# A minibinder against a tetratricopeptide repeat protein

The target, a tetratricopeptide repeat protein from Streptosporangiales, possibly a single domain of it: AWTGNAGDAAGARDQLTALLPVFERVLGPKHPETLTARGNLASWTGNAGDAAGARDQLTALLPVFERVLGPKHPGTLMARAGLAFWTGKAGDVAGARNRYAALVPVLERVLGPERPGTLTARANLAAVTGETGDAAGARDQYEVLLPVFERVMGPKHPDTLAARAGLARWTKEAEERL

The starting binder, a 64-residue minibinder: DPVERLRAIAETLEKNPDSPDDPYAFILRRMARVLERLDPDDPEDRKDRERLLQIFEDIYPARQ

Backbone model:
Amino acid sequence: AWTGNAGDAAGARDQLTALLPVFERVLGPKHPETLTARGNLASWTGNAGDAAGARDQLTALLPVFERVLGPKHPGTLMARAGLAFWTGKAGDVAGARNRYAALVPVLERVLGPERPGTLTARANLAAVTGETGDAAGARDQYEVLLPVFERVMGPKHPDTLAARAGLARWTKEAEERL
Amino acid sequence: DPVERLRAIAETLEKNPDSPDDPYAFILRRMARVLERLDPDDPEDRKDRERLLQIFEDIYPARQ
């Protein structure tokens, strides 16, 4: 099972990097399986500690996903979510906020407002909102989200726990500003 | 035989979908699919077959 630590991600990144040219030759560079592999490579690059590299890979990939799969295809939406995430991890928190703010309404319409992918994007938007200095805005977003996470995913789900921690952190930070 | 080991692992992974986030399962399933498309009489396909099998051995080394 995948644990997500930097050592596991680096190994998977290296193996997929070596494999990707074969996928491109045999399947084609625009084949859906090849595009999925490049998206996973970006995620594993970021998990291995290279957030800027992950952002750059997804920046290059996103136009291809949009053209080949369409702007509403799940793969394209995941690439947009990944780009928003790694933009923030690379230090551009305001850029990440802007990307999530544009993505969330699309996810709500295409997937539905309470699907896990939509909820994850909303939680990430709340987190980057707080990181831009808007603690009260982040608190307010988590206040709406936490009951939904508890109902949809359960109170012990890792994402629910993260949302609860987010609410606590940004409530405290908002109170300290008063 | 590394080809037979890869196919066996890939079949097990397809029958047991409980690990969808395992990056090595993702890699191995794609390797098995690509391996089935390679023509043993094509020189470029033979080079790619060797590369695939080397990657597989790096992930799942044969027992001593």
């Amino acid at each position: 099972a995948w644990t997500g630590n930097a050592g596991d991600a680096a190994g998977a990144r290296d193996q997929l990097t070596a494999l990707l040219p074969v996928f491109e030759r045999v399947l084609g560079p625009k084949h859906p399986e090849t595009l999925t592999a490049r998206g996973n490579l970006a995620s594993w690059t970021g998990n291995a500690g290279d957030a800027a590299g992950a952002r750059d890979q997804l920046t290059a990939l996103l136009p291809v996903f949009e053209r080949v799969l369409g702007p509403k295809h799940p793969g394209t939406l995941m690439a947009r979510a990944g780009l928003a995430f790694w933009t923030g991890k690379a230090g551009d928190v305001a850029g990440a906020r802007n990307r999530y703010a544009a993505l969330v309404p699309v996810l709500e319409r295409v997937l539905g407002p309470e699907r896990p992918g939509t909820l994850t994007a909303r939680a990430n938007l709340a987190a980057v909102t707080g990181e831009t200095g808007d603690a009260a805005g982040a608190r307010d977003q988590y206040e709406v989200l936490l009951p939904v996470f508890e109902r949809v995913m359960g109170p012990k789900h890792p994402d629910t726990l993260a949302a609860r921690a987010g609410l606590a952190r940004w409530t405290k930070e908002a109170e300290e500003r008063l | 035989d590394p080809v037979e080991r890869l196919r066996a692992i890939a079949e097990t992974l397809e029958k047991n979908p409980d690990s969808p986030d395992d990056p090595y399962a993702f890699i191995l399933r794609r390797m098995a699919r690509v391996l089935e498309r390679l023509d043993p009489d094509d020189p470029e396909d033979r080079k790619d077959r060797e590369r695939l099998l080397q990657i597989f051995e790096d992930i799942y080394p044969a027992r001593q």

The site was mostly helical. On the target, Leu19, Val22, Phe23, Val26 and Leu27 formed a hydrophobic patch bordered by Arg25 and Glu33, with Ala12, Gln15 and Trp44 further along. The binder met this surface with its second and third helices. All structures and binding effects here were computed, and none has been tested experimentally.

## The hydrophobic patch and its borders

Applied to the starting binder, p.Val34Trp was predicted to be detrimental to binding. Binder Val34 had nestled against target Phe23, Val26 and Leu27, whereas the new design could not be placed reliably. An indole ring was probably too large for that space.

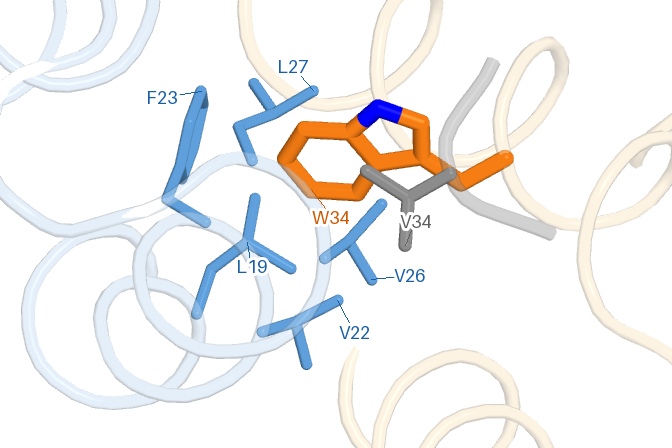
Binder p.Val34Trp beside target Phe23, Val26 and Leu27, with the old side chain gray, the new one orange and target residues blue. Here and below, any dashes link polar atoms that lie close in one sampled model; the discussion ignores those that don't recur across predictions.

The computed outcome of p.Met31Phe+p.Asp48Pro+p.Arg51Lys was negative for binding. Binder Met31 had touched target Leu19, Asp48 had formed a salt bridge with target Arg25, and Arg51 had hydrogen-bonded to the target's Ala18 backbone. No dependable pose emerged. Proline removes that charge pair and can disrupt a helix, but it was only one of three suspects.

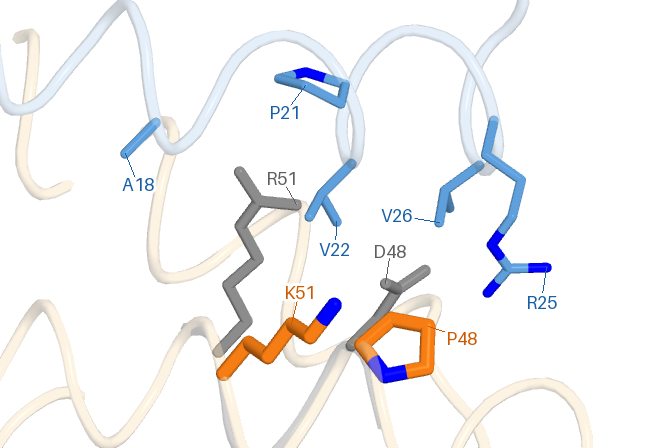
Binder p.Asp48Pro+p.Arg51Lys, overlaid on the earlier pose, near target Ala18, Val22 and Arg25.

Under p.Arg30Lys+p.Asp48Glu+p.Leu52Arg, the modeled interface became weaker, and its geometry uncertain. Binder Arg30 and Asp48 had paired with target Glu33 and Arg25, and their replacements kept the charges but changed the reach. Binder Leu52 had covered target Val22, a greasy neighbor unlikely to suit arginine.

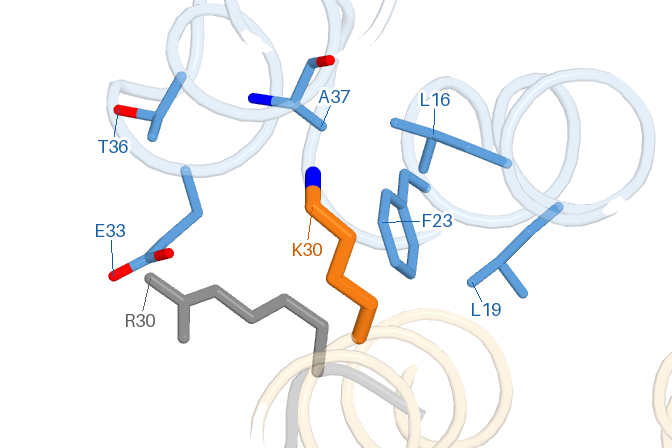
Binder p.Arg30Lys, overlaid on the earlier pose, near target Phe23 and Glu33.

Predicted binding after p.Val34Asp+p.Ile59Phe was weaker, with no convincing placement. Burying a carboxylate where binder Val34 had met the hydrophobic patch was a plausible cost, although the ring replacing Ile59 beside target Gln15 could also have contributed.

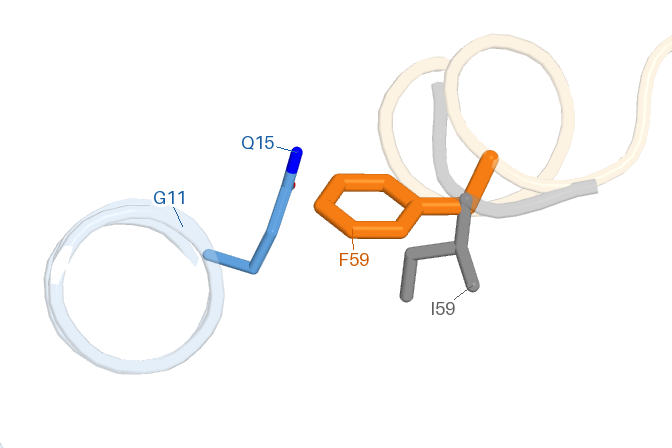
Binder p.Ile59Phe, overlaid on the earlier pose, near target Gly11 and Gln15.

## Around target Gln15 and Trp44

The replacement p.Asp58Phe appeared inconsequential for predicted binding. Binder Asp58 had only grazed target Gln15. Phenylalanine leaned on it more fully, to no evident advantage, and was not kept.

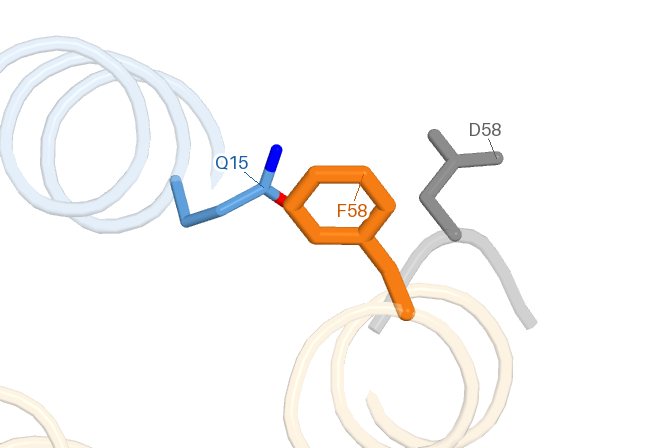
Binder p.Asp58Phe beside target Gln15.

Applied to the same starting binder, p.Asp21Ala+p.Phe26Lys+p.Leu52Ile was predicted to harm binding. Binder Asp21 had brushed target Trp2, Leu52 had met target Val22, and Phe26 had lain across target Thr36, Ala37, Asn40 and Trp44. The new pose was unreliable, and the separate effects of the new charge and the altered shapes stayed unknown.

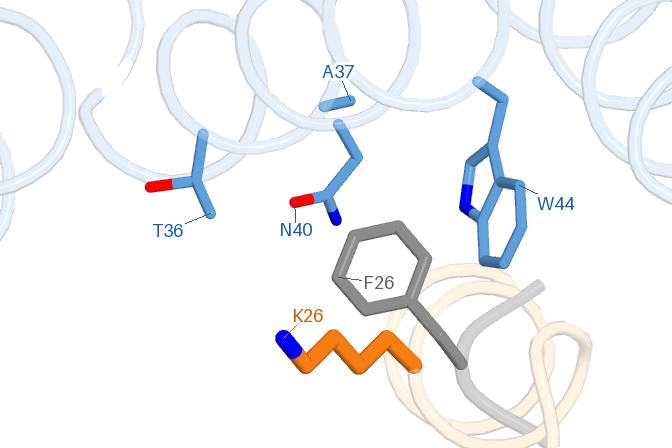
Binder p.Phe26Lys near target Thr36, Ala37, Asn40 and Trp44.

Against the best design so far, p.Phe26Tyr+p.Asp48Asn was computed to be negative for binding, leaving no trustworthy pose. Tyrosine added a hydroxyl to the ring beside target Trp44, while asparagine removed the charge that had paired with target Arg25. Either could have mattered.

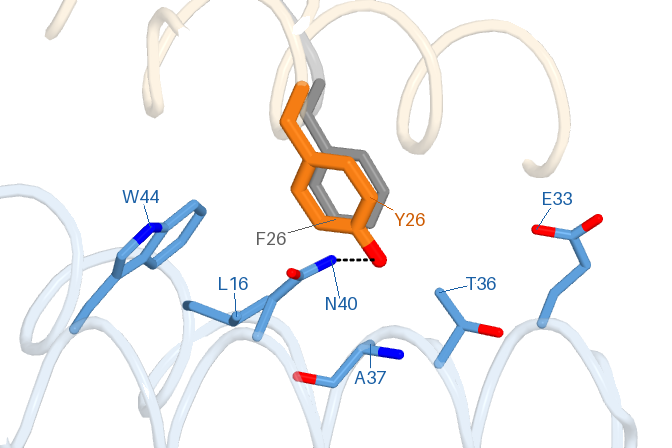
Binder p.Phe26Tyr near target Thr36, Ala37, Asn40 and Trp44.

Under p.Ile59Met, the predicted interface became stronger, making this the best design so far. Methionine rested against target Gln15 as isoleucine had, while binder Ile55 lost touch with that residue. A flexible, unbranched chain may have fitted better, but the contacts alone did not explain the gain.

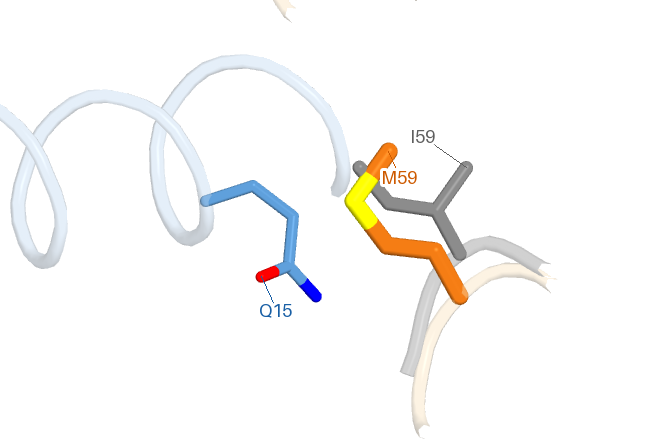
Binder p.Ile59Met beside target Gln15.

## The charged rim

Modeled binding after p.Arg33Ala was about the same, so arginine stayed. Alanine gave up the salt bridge to target Glu33 and made no lasting contact. That bridge was perhaps dispensable because binder Arg30 also paired with the same glutamate.

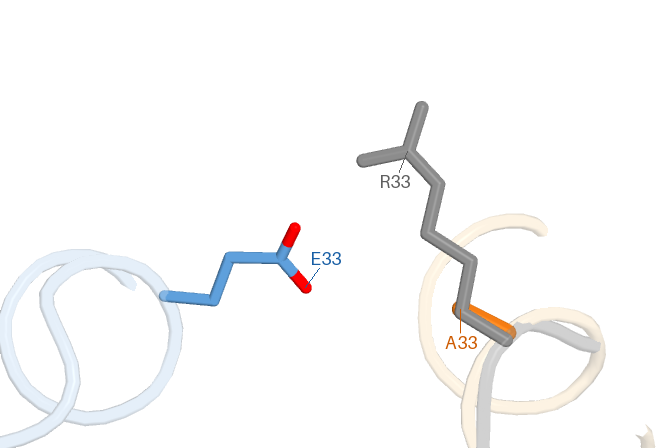
Binder p.Arg33Ala near target Glu33.

Reversing a charge with p.Glu44Lys appeared inconsequential in the model and was not retained. Both side chains merely skimmed target Arg25, probably too loosely for charge to matter here. Nearby, binder Arg51 gained contact with target Val22 as Leu52 lost it.

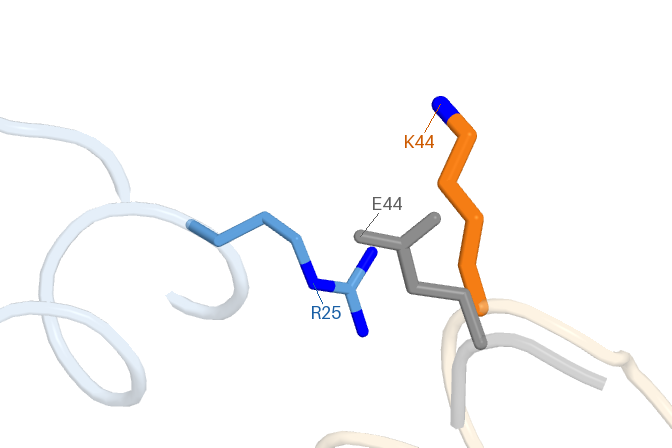
Binder p.Glu44Lys near target Arg25.

## The start of the binder's second helix

Applied to the best design so far, p.Thr12Arg+p.Phe26Gln was predicted to be neutral and was set aside. Binder position 12, in the first helix, had no stable target contact either way. Gln26 only brushed target Asn40 and Trp44, but binder Arg30 picked up target Thr36 and Ala37 and a hydrogen bond to the target's Glu33 backbone, possibly compensating for the lost ring.

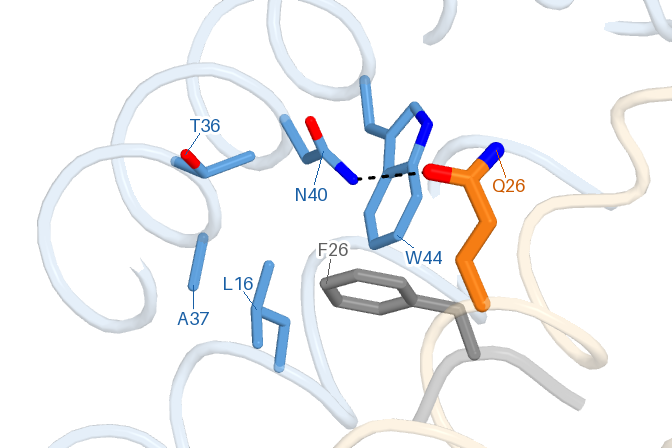
Binder p.Phe26Gln near target Thr36, Ala37, Asn40 and Trp44.

The computed outcome of p.Ser19Ala+p.Asp22Ser+p.Ile27Asn was positive for binding, and all three replacements were carried forward. The two binder loop positions lost their faint contact with target Trp2. Where Ile27 had offered only nonpolar contact, Asn27 hydrogen-bonded to target Gln15 and the Ala12 backbone while touching target Leu19 and Trp44. Satisfying those polar groups was an attractive explanation, though asparagine was never tested alone. Meanwhile, binder Tyr24 lost its own bond to that backbone, and Phe26 withdrew from target Thr36 and Ala37.

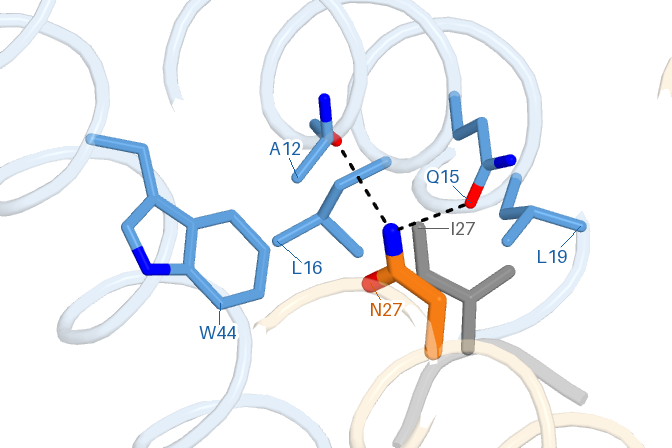
Binder p.Ile27Asn among target Ala12, Gln15, Leu19 and Trp44.

## Target Phe23 and its neighbors

Under p.Val34Ala, the modeled interface became much weaker, and the binder had no well-defined position. Alanine presumably left a gap against target Phe23, Val26 and Leu27. Together with the tryptophan and aspartate designs, this suggested a need for a nonpolar side chain of about valine's size.

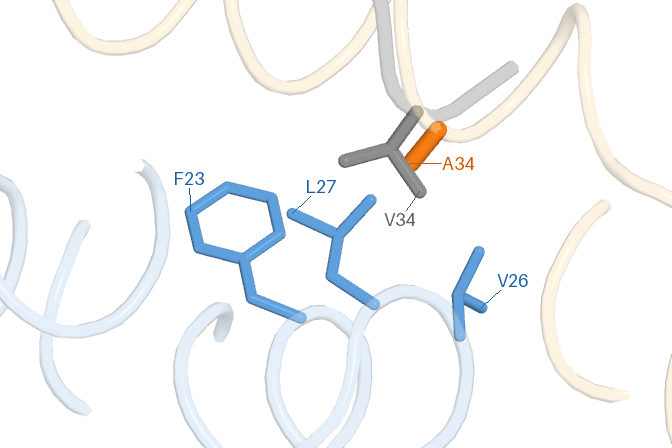
Binder p.Val34Ala beside target Phe23, Val26 and Leu27.

Predicted binding after p.Arg30Tyr was far weaker. Binder Arg30 had lain against target Phe23 and Ala37, with a salt bridge to target Glu33 and a hydrogen bond to target Asn40. Tyrosine still touched target Phe23, Glu33 and Thr36 but made neither polar interaction, so filling the space was apparently not enough.

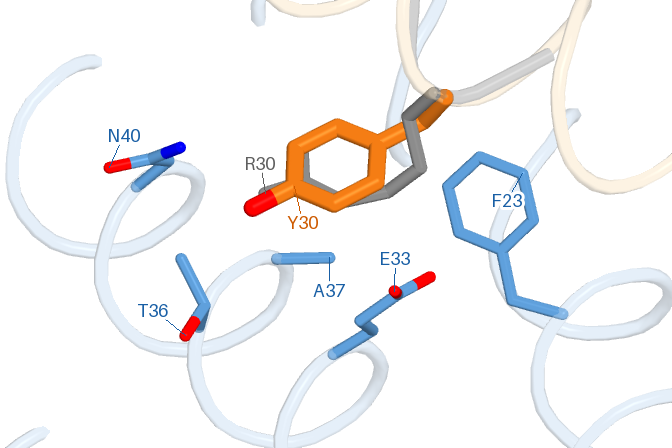
Binder p.Arg30Tyr near target Phe23, Glu33 and Asn40.

The combination p.Leu38Arg+p.Arg51Phe+p.Tyr60Arg appeared highly detrimental to predicted binding, with no credible pose. Binder Leu38 had covered target Val26, Arg51 had touched target Val22, and Tyr60 had grazed target Gln15. Removing the positive charge at 51, near target Arg25, might have offered relief, but any benefit was swamped, perhaps by the new charge beside target Val26.

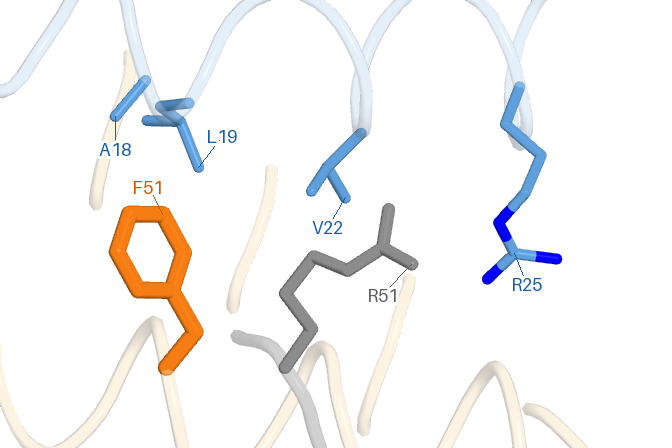
Binder p.Arg51Phe near target Val22 and Arg25.

Applied to the best design so far, p.Arg37Tyr+p.Leu52Lys was predicted to be severely detrimental. Binder Arg37 had rested on target Leu27, and Leu52 on target Val22; afterward, the placement was uncertain. As with arginine earlier, a charge at 52 probably suited the patch poorly, although neither was tested alone.

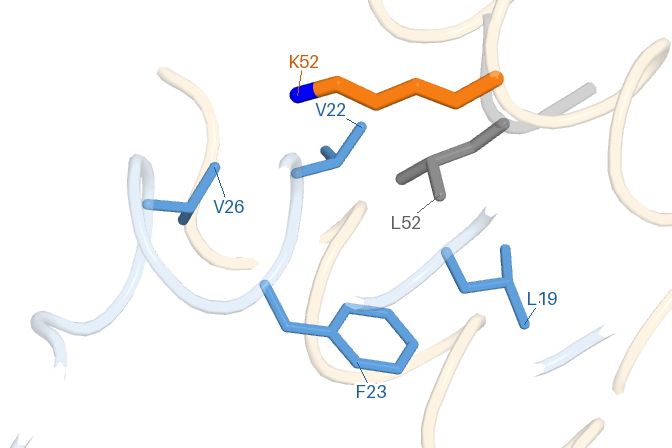
Binder p.Leu52Lys, overlaid on the earlier pose, near target Leu19, Val22, Phe23 and Val26.

## Between target Trp44 and Glu33

Computed against the current best design so far, p.Thr12Arg+p.Phe26Gln was strongly positive for binding, and both replacements were kept. Binder Arg12 again made no stable target contact, and Gln26 touched target Trp44 just as Phe26 had. Further away, binder Glu44 gained a salt bridge with target Arg25, and Leu52 reached target Phe23.

This same pair had been neutral before p.Ser19Ala+p.Asp22Ser+p.Ile27Asn. With Phe26 already withdrawn from part of the site, losing its ring may have cost less and allowed the binder to settle differently. Neither replacement could be credited alone.

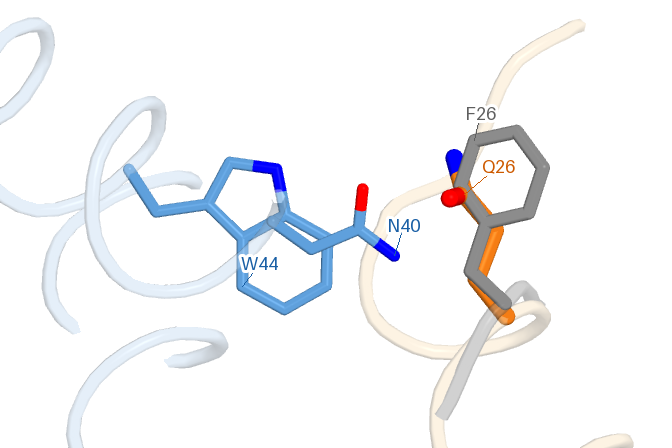
Binder p.Phe26Gln near target Asn40 and Trp44.

Under p.Asp21Gln+p.Arg30Glu, the predicted interface became far weaker. Binder Gln21 only brushed target Trp2. Glu30 kept contact with target Phe23 but put a negative charge beside target Glu33, where arginine had formed a salt bridge, making repulsion the likelier cause. Binder Tyr60 also lost a hydrogen bond to target Gln15.

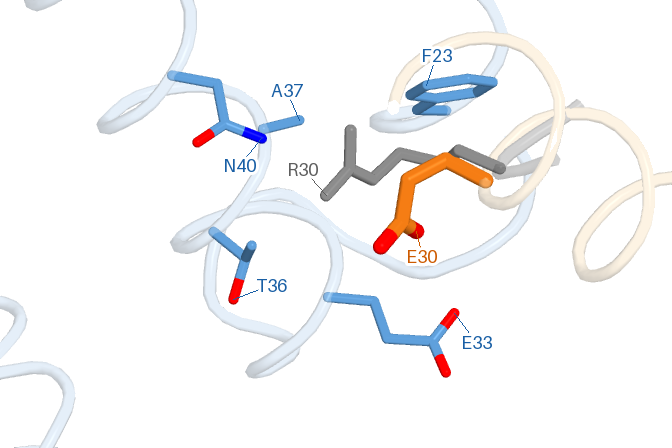
Binder p.Arg30Glu near target Phe23, Glu33 and Ala37.

## The complete interface

The best design overall carried p.Thr12Arg+p.Ser19Ala+p.Asp22Ser+p.Phe26Gln+p.Ile27Asn+p.Ile59Met. It was predicted to bind far better than the starting binder, with a confidently modeled interface.

Its sequence: DPVERLRAIAERLEKNPDAPDSPYAQNLRRMARVLERLDPDDPEDRKDRERLLQIFEDMYPARQ

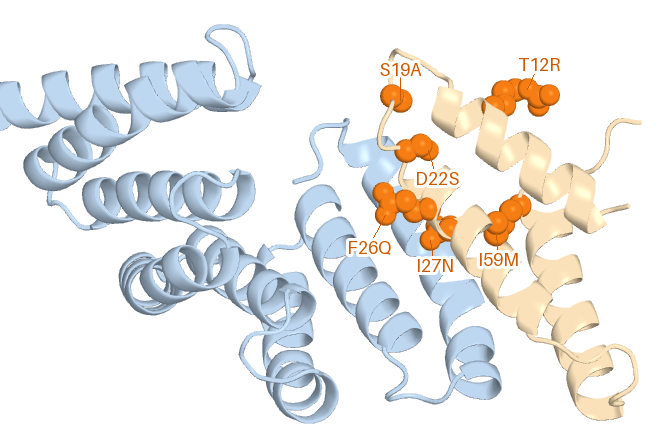
The whole final complex, with the target pale blue, the binder pale orange and side chains that differ from the start as orange spheres.

So what did this target want? The predictions favored a compact nonpolar valine at binder position 34, against target Phe23, Val26 and Leu27, with binder Met31, Leu38, Leu52 and Ile55 covering the surrounding patch. They favored arginine at binder 30, spanning target Phe23 and Glu33. Binder Asp48 and Glu44 faced target Arg25, although the evidence for needing either acid was less direct.

Around target Ala12, Gln15 and Trp44, where binder Pro23 and Tyr24 also sat, the models favored methionine at binder 59 and a hydrogen-bonding asparagine at 27, the latter as part of a combination. Glutamine at 26, together with arginine at 12, was favored only once that combination was present.

The predictions argued against enlarging or shrinking binder Val34, exchanging Arg30 for an aromatic or acidic residue and, more tentatively, putting charges at binder 34, 38 or 52. Single replacements at binder 33, 44 and 58 mattered little where they were tried.